# Designing a minibinder against a Leptospira thioesterase

The target is a thioesterase from Leptospira.

Target sequence: MARIIIDIPDKLVFETSLSVRISDINFAGHLAHDAILTLTHECRARFFHSHGWTEINVEGKGIVVSDVAIVYKSEAFFPDDLQMRLYVDQISKKSFDMIYVITHKQDGKEIARAKTAIVFFDYSERKASSIPEVFLKVIQ

Starting binder sequence: GEDAWELRATLDPSPPAGFLMVTVTLTLRDPGEFVTAIFNFFSDDDDDAPLPYEAGSAAAELVTREELAAVRRLAREVLREARR

The two are predicted to dock like this:
């Protein structure tokens, strides 16, 4: 029985596809567990880019990742095609969670789930800031 | 349970504007599953800036109080050493 469970919320905000690269493979021949963190960052970066944003510039505000939970379900191999689905949850004034579901594209078998806590940040004031309204319109 | 976990802390060599950042990785291994929890702690030079860790926490509610306390102790130790 899994000790840590990441539930999938209702709000899908983004999806993208990518292929496992040989640099993602560990010495045992499968997708490395630490490569999952890199894949979640790629997915998040693509989401921001798809709206003309970066992680440091959504109307002059950026984000910080406060913590991450990753649950590994099954293996993947080079050069498997993966589907990444990005969900949001727990939206507050300054923060929200992103949930990532990584599956094999061919048959939908789940590889991993991840959850990141995201805080919007005003770097000029050096403190957390409210989520920009234009960003809220995308994730609500 | 016979949960085995490891703690590893690293100081970020390229922290966000004026913050010190420590990343603590807690790795949990269960039969049939592998779980990673990663916590980022931010502090400025005077150690009184709010840590964003407590807002919108993803992993903190999923680990035990004892595990979280261990993570926080290690982060403070690393940050204190970095300021000397």
């Amino acid at each position: 029985m899994a000790r840590i469970i990441i539930d999938i919320p209702d709000k899908l905000v983004f999806e993208t596809s990518l292929s496992v690269r040989i640099s993602d493979i560990n010495f045992a021949g499968h997708l490395a567990h630490d490569a999952i963190l890199t894949l979640t960052h790629e997915c998040r970066a693509r989401f921001f880019h798809s709206h003309g944003w970066t992680e440091i510039n959504v109307e002059g505000k950026g984000i910080v990742v406060s913590d991450v939970a990753i649950v590994y379900k099954s293996e993947a191999f080079f050069p498997d095609d993966l589907q990444m689905r990005l969900y949001v949850d727990q939206i507050s004034k300054k923060s929200f969670d992103m949930i990532y579901v990584i599956t094999h594209k061919q048959d939908g078998k789940e590889i991993a789930r991840a959850k990141t806590a995201i805080v919007f940040f005003d770097y000029s004031e050096r403190k957390a800031s409210s989520i920009p309204e234009v960003f809220l319109k995308v994730i609500q | 349970g016979e949960d085995a976990w490891e703690l590893r802390a690293t100081l970020d060599p390229s922290p966000p504007a004026g913050f010190l950042m420590v990343t603590v990785t807690l790795t949990l291994r269960d039969p049939g599953e592998f779980v990673t929890a990663i916590f980022n702690f931010f502090s400025d030079d005077d150690d009184d800036a709010p840590l964003p860790y407590e807002a919108g926490s993803a992993a903190a509610e999923l680990v035990t109080r004892e595990e979280l306390a261990a993570v926080r102790r290690l982060a403070r130790e690393v940050l204190r050493e970095a300021r000397r």

All structures and binding effects here are computed rather than measured, and they may be mistaken.

## 1. G18Q

The starting design serves as the first reference. Its Gly18 sits in a loop and hydrogen-bonds through its backbone to the target's Arg126. If G18Q is introduced, binding is predicted to weaken, so the edit is dropped.

The glutamine only grazes Arg126, and the hydrogen bond is gone, as is one from the binder's Ala60 to the target's Asp67. Glycine allows backbone angles that other residues resist, and this loop may need them.

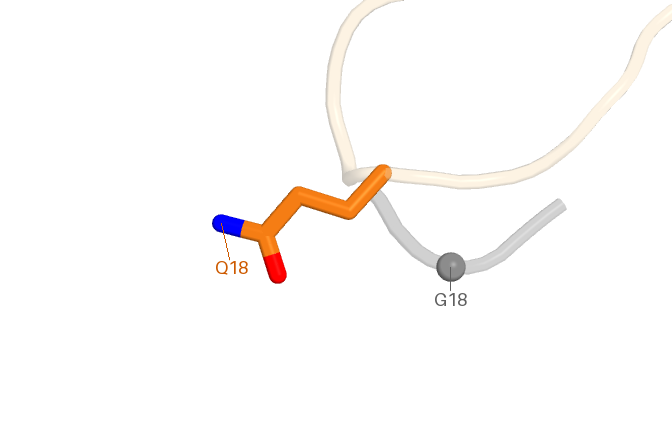
G18Q, with the old binder laid onto the new pose and no target residue near enough to draw; close-ups show the old side chain in gray, the new in orange and target residues in blue. Only one of the repeated predictions is pictured each time, with dashes for its possible hydrogen bonds; a bond that most other predictions lack is treated as absent in the text.

## 2. A59R

The binder's Ala59, in another loop, lies against the target's Asp67 and Ala69 and makes a backbone hydrogen bond to Asp67. Bottom line on A59R: much poorer predicted binding, and the reference stands.

The variant cannot be placed reliably on the target. An arginine beside an aspartate suggests a salt bridge, but the long side chain probably lacks room where the backbone comes so close.

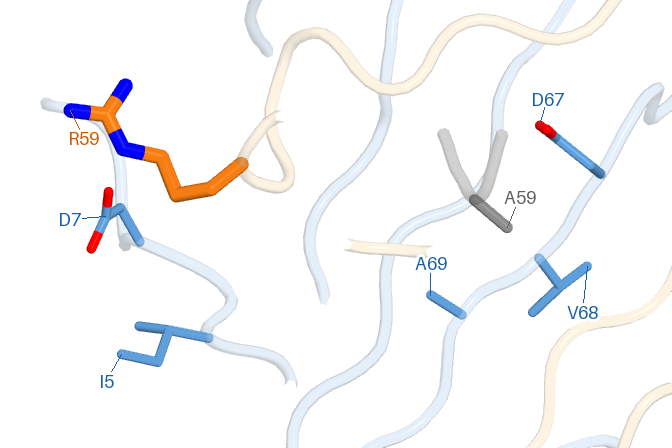
A59R laid onto the earlier design's pose, with the target's Ile5, Asp7, Asp67, Val68 and Ala69.

## 3. G56N

Gly56, in the same binder loop, only brushes the target's Ser66, Asp67, Asp97 and Ala117. The G56N variant's predicted grip is about as tight as before, and the edit is not kept.

The asparagine hydrogen-bonds to the backbone of the target's Ser66. A new hydrogen bond need not be a net gain, and this one may merely replace bonds to water.

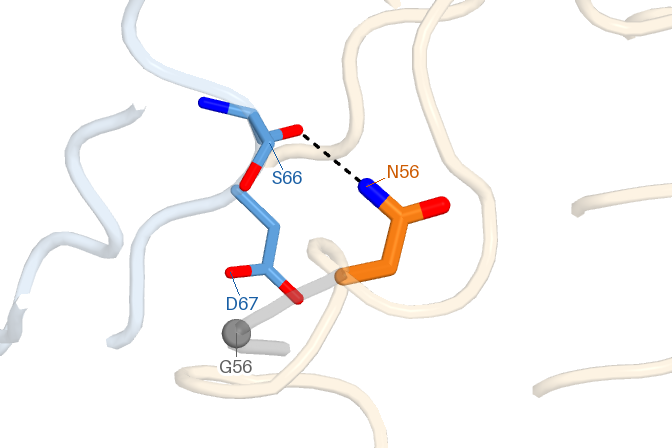
G56N, with the old binder laid onto the new pose, beside the target's Ser66 and Asp67.

## 4. A58Y

The binder's loop residue Ala58 nestles among the target's Asp67, Lys115, Thr116 and Ala117, with a backbone hydrogen bond to Asp67. In our calculations, A58Y is predicted to weaken binding greatly, so alanine stays.

No dependable bound arrangement emerges. A site that suits a methyl group is probably too tight for an aromatic ring.

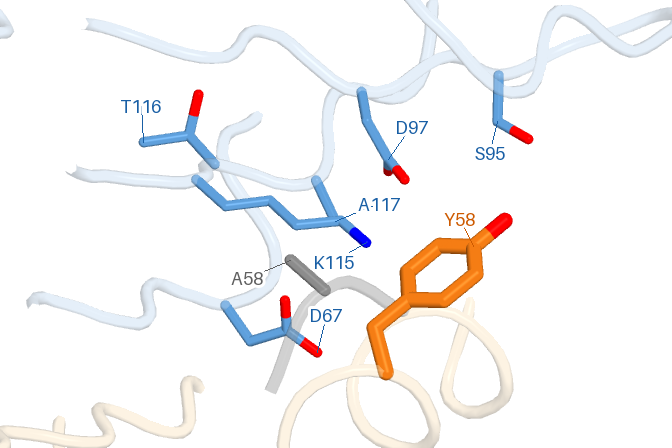
A58Y with the target's Asp67, Ser95, Asp97, Lys115, Thr116 and Ala117.

## 5. A58F

This edit puts phenylalanine in place of the same Ala58, bonded to the target's Asp67 and resting on Lys115 through Ala117. Under the A58F variant, interaction with the target is predicted to be disfavoured, and the reference is unchanged.

The ring touches alanine's partners and also the target's Val68 and Ala69, but the backbone bond to Asp67 disappears. So does the bond from the binder's Gly18 to the target's Arg126. As with tyrosine, bulk seems to keep the loop from seating properly.

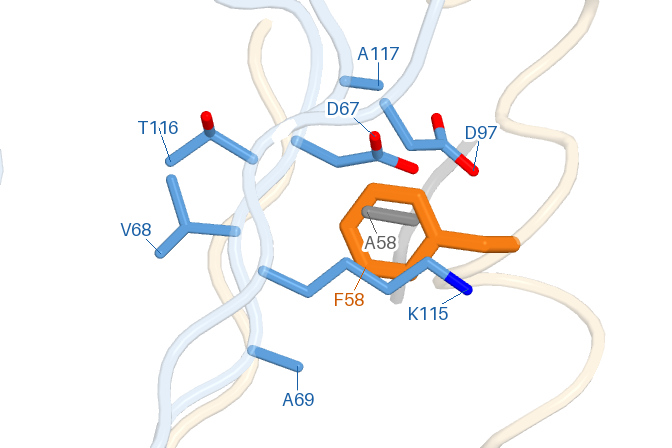
A58F with the target's Asp67, Val68, Ala69, Asp97, Lys115, Thr116 and Ala117.

## 6. I38V

Ile38, on the binder's third strand, pairs backbone to backbone with the target's Val68 and presses against Leu37 and Val68. Carrying I38V, the binder forms a modelled interaction weaker than that of the reference, so isoleucine is retained.

Valine keeps the backbone pairing but loses both packing contacts. Two salt bridges also go, from the binder's Glu33 and Asp44 to the target's Lys73 and Arg126. One carbon shorter, valine apparently cannot reach the hydrophobic patch.

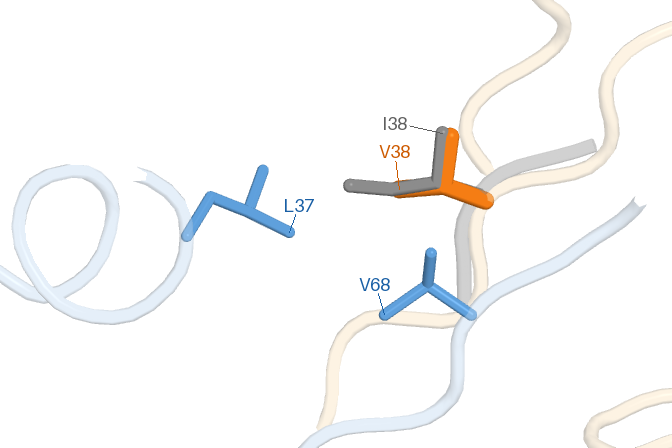
I38V with the target's Leu37 and Val68.

## 7. L62F

The binder's loop residue Leu62 touches Ile4, near the target's N-terminus. If L62F is introduced, binding is predicted to improve, and this variant becomes the reference.

Phe62 contacts the target's Ile4, Ile5 and Ala69, and its backbone hydrogen-bonds to Arg3, which the binder's Trp5 now also touches. The broader ring probably covers this nonpolar surface better, outweighing the loss of the binder's Glu33 salt bridge and of its Ala59 contact with the target's Ala69.

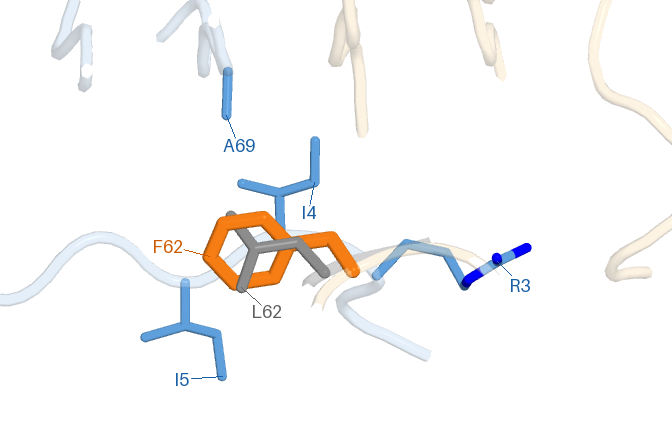
L62F with the target's Arg3, Ile4, Ile5 and Ala69.

## 8. G18M

In the new reference, the binder's Gly18 makes only glancing contact with the target's Arg126. Bottom line on G18M: far poorer predicted binding, so glycine stays.

Methionine merely skims the target's Tyr123 and Arg126, and the contacts do not explain so large a drop. With polar and nonpolar replacements both faring worse, the loop's shape is a plausible cause.

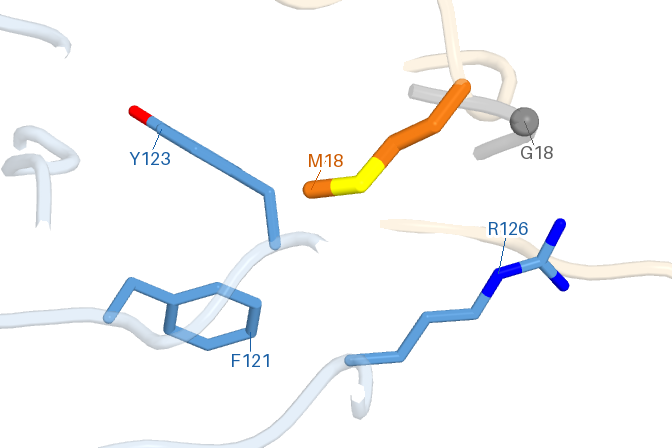
G18M with the target's Phe121, Tyr123 and Arg126.

## 9. A55V

The binder's loop residue Ala55 rests on the target's Val119 and makes a backbone hydrogen bond to Ser95. The A55V variant's computed grip is roughly unchanged, and the edit is set aside.

Valine keeps the Val119 contact but loses the hydrogen bond, and the binder shifts on the target. Backbone pairing with the target's Tyr72 passes from the binder's Phe34 to Gly32. Gains and losses appear to cancel.

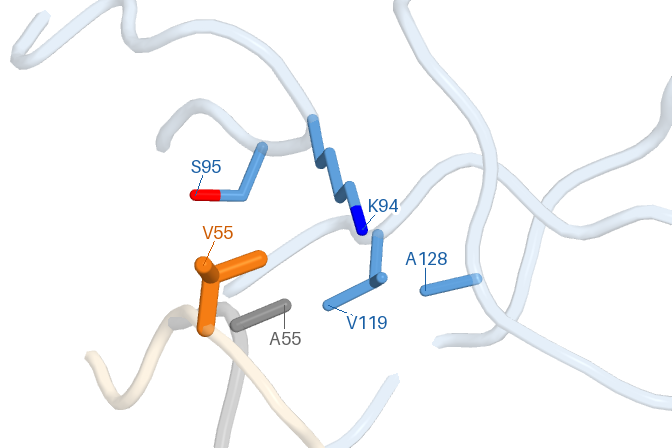
A55V with the target's Lys94, Ser95, Val119 and Ala128.

## 10. F39I

Phe39, on the binder's third strand, lies against the target's Asp67. In our calculations, F39I is predicted to weaken binding, and the reference stands.

Isoleucine makes no lasting target contact. Nearby, the binder's Val35 and Thr36 lose their packing against the target's Val71 and Tyr72. The ring may therefore help position the whole strand.

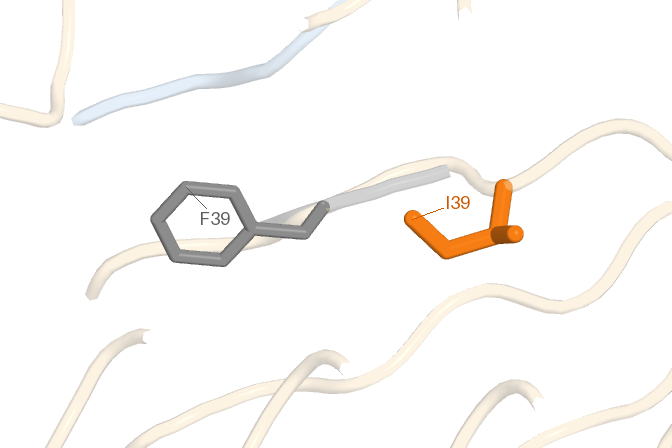
F39I, with the old binder laid onto the new pose and no target residue close enough to show.

## 11. F39E

Here glutamate replaces the same Phe39, beside the target's Asp67. Under the F39E variant, interaction with the target is predicted to be strongly disfavoured, so the edit is discarded.

The model finds no convincing way to seat the binder. Besides removing the ring, the edit would bring a negative charge near Asp67, which probably adds repulsion.

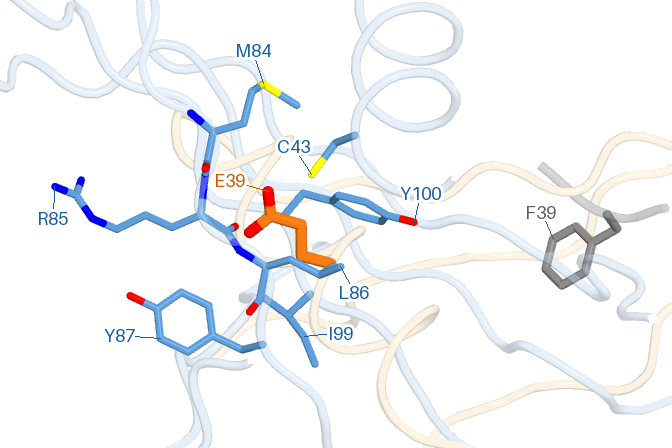
F39E laid onto the earlier design's pose, with the target's Cys43, Met84 through Tyr87, Ile99 and Tyr100.

## 12. F39M

Methionine now replaces the binder's Phe39, whose ring meets the target's Asp67. Carrying F39M, the binder forms a predicted interaction far weaker than that of the reference, and phenylalanine remains.

Met39 has no consistent target partner, and the binder's Phe34 and Thr36 lose their hydrogen bonds to the target's Tyr72. Neither methionine nor isoleucine substitutes for the ring, so its flat, rigid shape seems to matter beyond hydrophobicity.

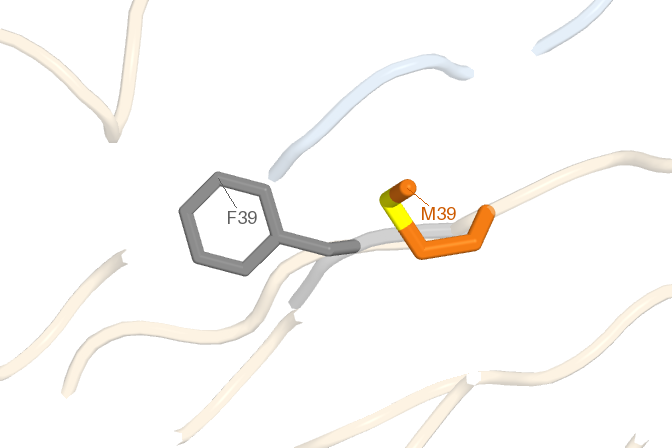
F39M, with the old binder laid onto the new pose and no target residue within drawing range.

## 13. P50Y

The binder's Pro50 sits in a loop without any persistent target contact. If P50Y is introduced, binding is expected to improve, and the variant, which retains L62F, becomes the reference.

Tyr50 leans on the target's Phe121, while the binder's Pro52 and Tyr53 gain backbone hydrogen bonds to the target's Ser66. The ring contact may contribute, but removing proline's constraint could itself let the loop settle better.

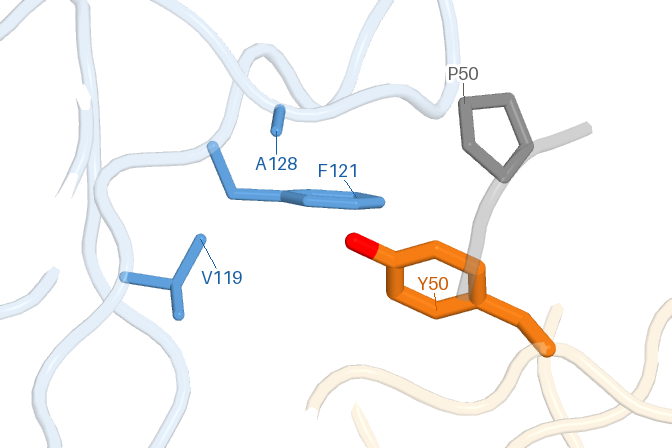
P50Y, with the old binder laid onto the new pose, beside the target's Val119, Phe121 and Ala128.

## 14. Y50R

The next edit replaces that binder Tyr50, which touches the target's Phe121, with arginine. Bottom line on Y50R: improved predicted binding, making this the new reference.

Arg50 itself keeps no regular contact with the target. The binder's Pro52 and Tyr53 give up their bonds to the target's Ser66, with Pro52 gaining contact with Val64 and Val119, and Tyr53 with Lys94. The tyrosine ring is thus dispensable. Both replacements for proline may act by reshaping the loop, though why arginine does better is unclear.

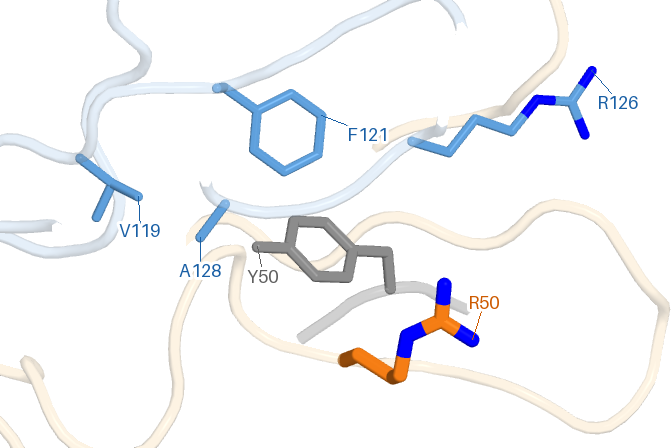
Y50R with the target's Val119, Phe121, Arg126 and Ala128.

## 15. E67D

Glu67, on the binder's first helix, forms a salt bridge with the target's Arg3. The E67D variant's predicted grip is much looser than before, so glutamate stays.

The aspartate no longer holds any target residue, and the binder's Glu33 and Phe62 also lose their hydrogen bonds to Arg3. The charge is unchanged, so reach is the likely problem: one methylene fewer may release Arg3 from several partners at once.

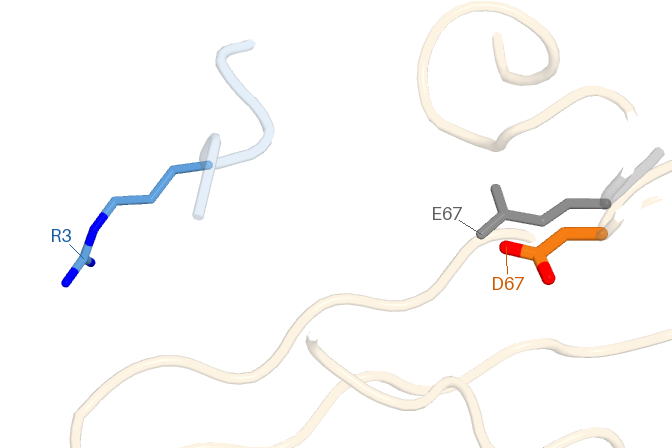
E67D with the target's Arg3.

## 16. G18R

In the current reference, the binder's Gly18 again has its backbone hydrogen bond to the target's Arg126. In our calculations, G18R is predicted to weaken binding sharply, and it is not adopted.

The new arginine hardly touches Arg126, and the binder's Pro52 and Tyr53 lose contacts with the target's Val119, Lys94 and Ala128. Like charges may repel, but neutral glutamine and methionine also fare worse, so losing glycine is the likelier common cause.

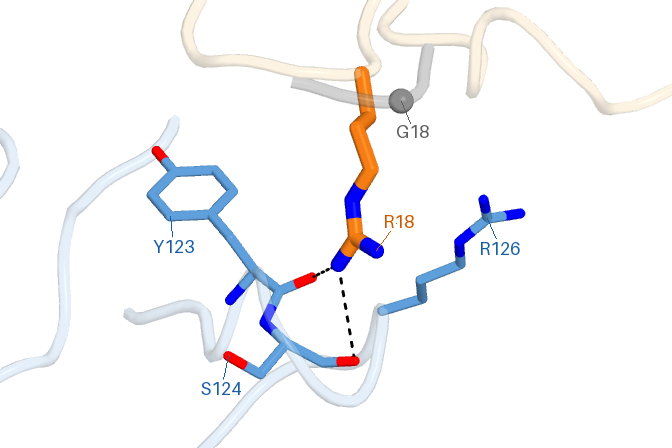
G18R, with the old binder laid onto the new pose, beside the target's Tyr123, Ser124 and Arg126.

## 17. L28R

Leu28, on the binder's second strand, rests against the target's Arg3. Under the L28R variant, interaction with the target is predicted to be heavily disfavoured, and the reference holds.

The new arginine touches the target's Met1 instead. The binder's Trp5 loses its contact with Arg3, and Glu33 loses its hold on Ala2 and Arg3. A positive charge replacing a nonpolar support probably displaces the target's N-terminal segment.

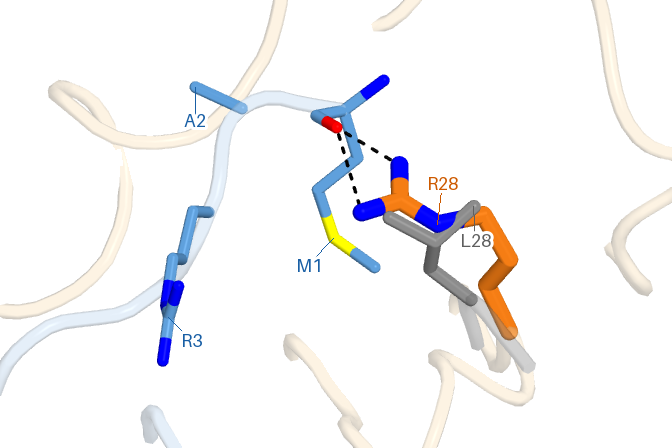
L28R with the target's Met1, Ala2 and Arg3.

## The resulting design

The overall best is variant 14, carrying L62F and P50R, the latter reached by way of tyrosine. It is predicted to bind far better than the starting design, with a confidently modelled interface.

Final binder sequence: GEDAWELRATLDPSPPAGFLMVTVTLTLRDPGEFVTAIFNFFSDDDDDARLPYEAGSAAAEFVTREELAAVRRLAREVLREARR

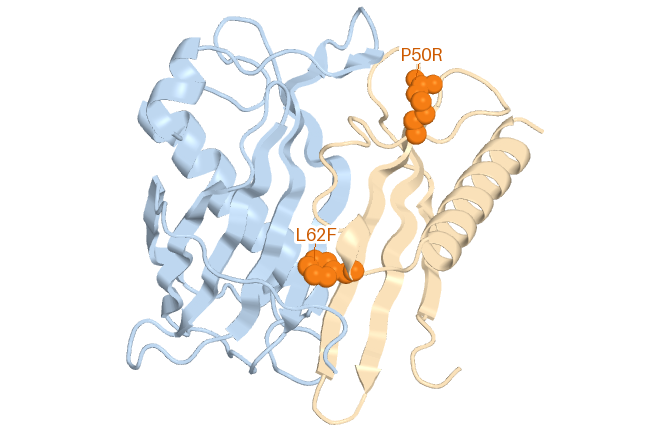
The whole final complex, with the target in pale blue, the binder in pale orange and the side chains that differ from the start as orange spheres.

## What this target wants from a binder

The predictions favour a binder strand that pairs with the target's strand from Val65 to Tyr72, here through Phe34, Thr36, Ile38 and Asn40. Binder position 38 does better with isoleucine than valine, apparently to reach the target's Leu37 and Val68. Position 39 prefers phenylalanine to every replacement tried.

Around the target's Asp67, the models favour small residues at binder positions 58 and 59, whose backbones hydrogen-bond to it. Near the target's Arg126, they favour glycine at binder position 18. Arginine or tyrosine is preferred to proline at binder position 50, arginine most, possibly by helping Pro52 and Tyr53 lie against the target around Val119.

At the target's N-terminus, the predictions favour phenylalanine at binder position 62 to cover Ile4, Ile5 and Ala69, with leucine at 28 and glutamate at 67 to hold Arg3. They argue against shortening that glutamate, placing a positive charge at 28, removing the ring at 39, replacing Gly18, or adding bulk at 58 and 59.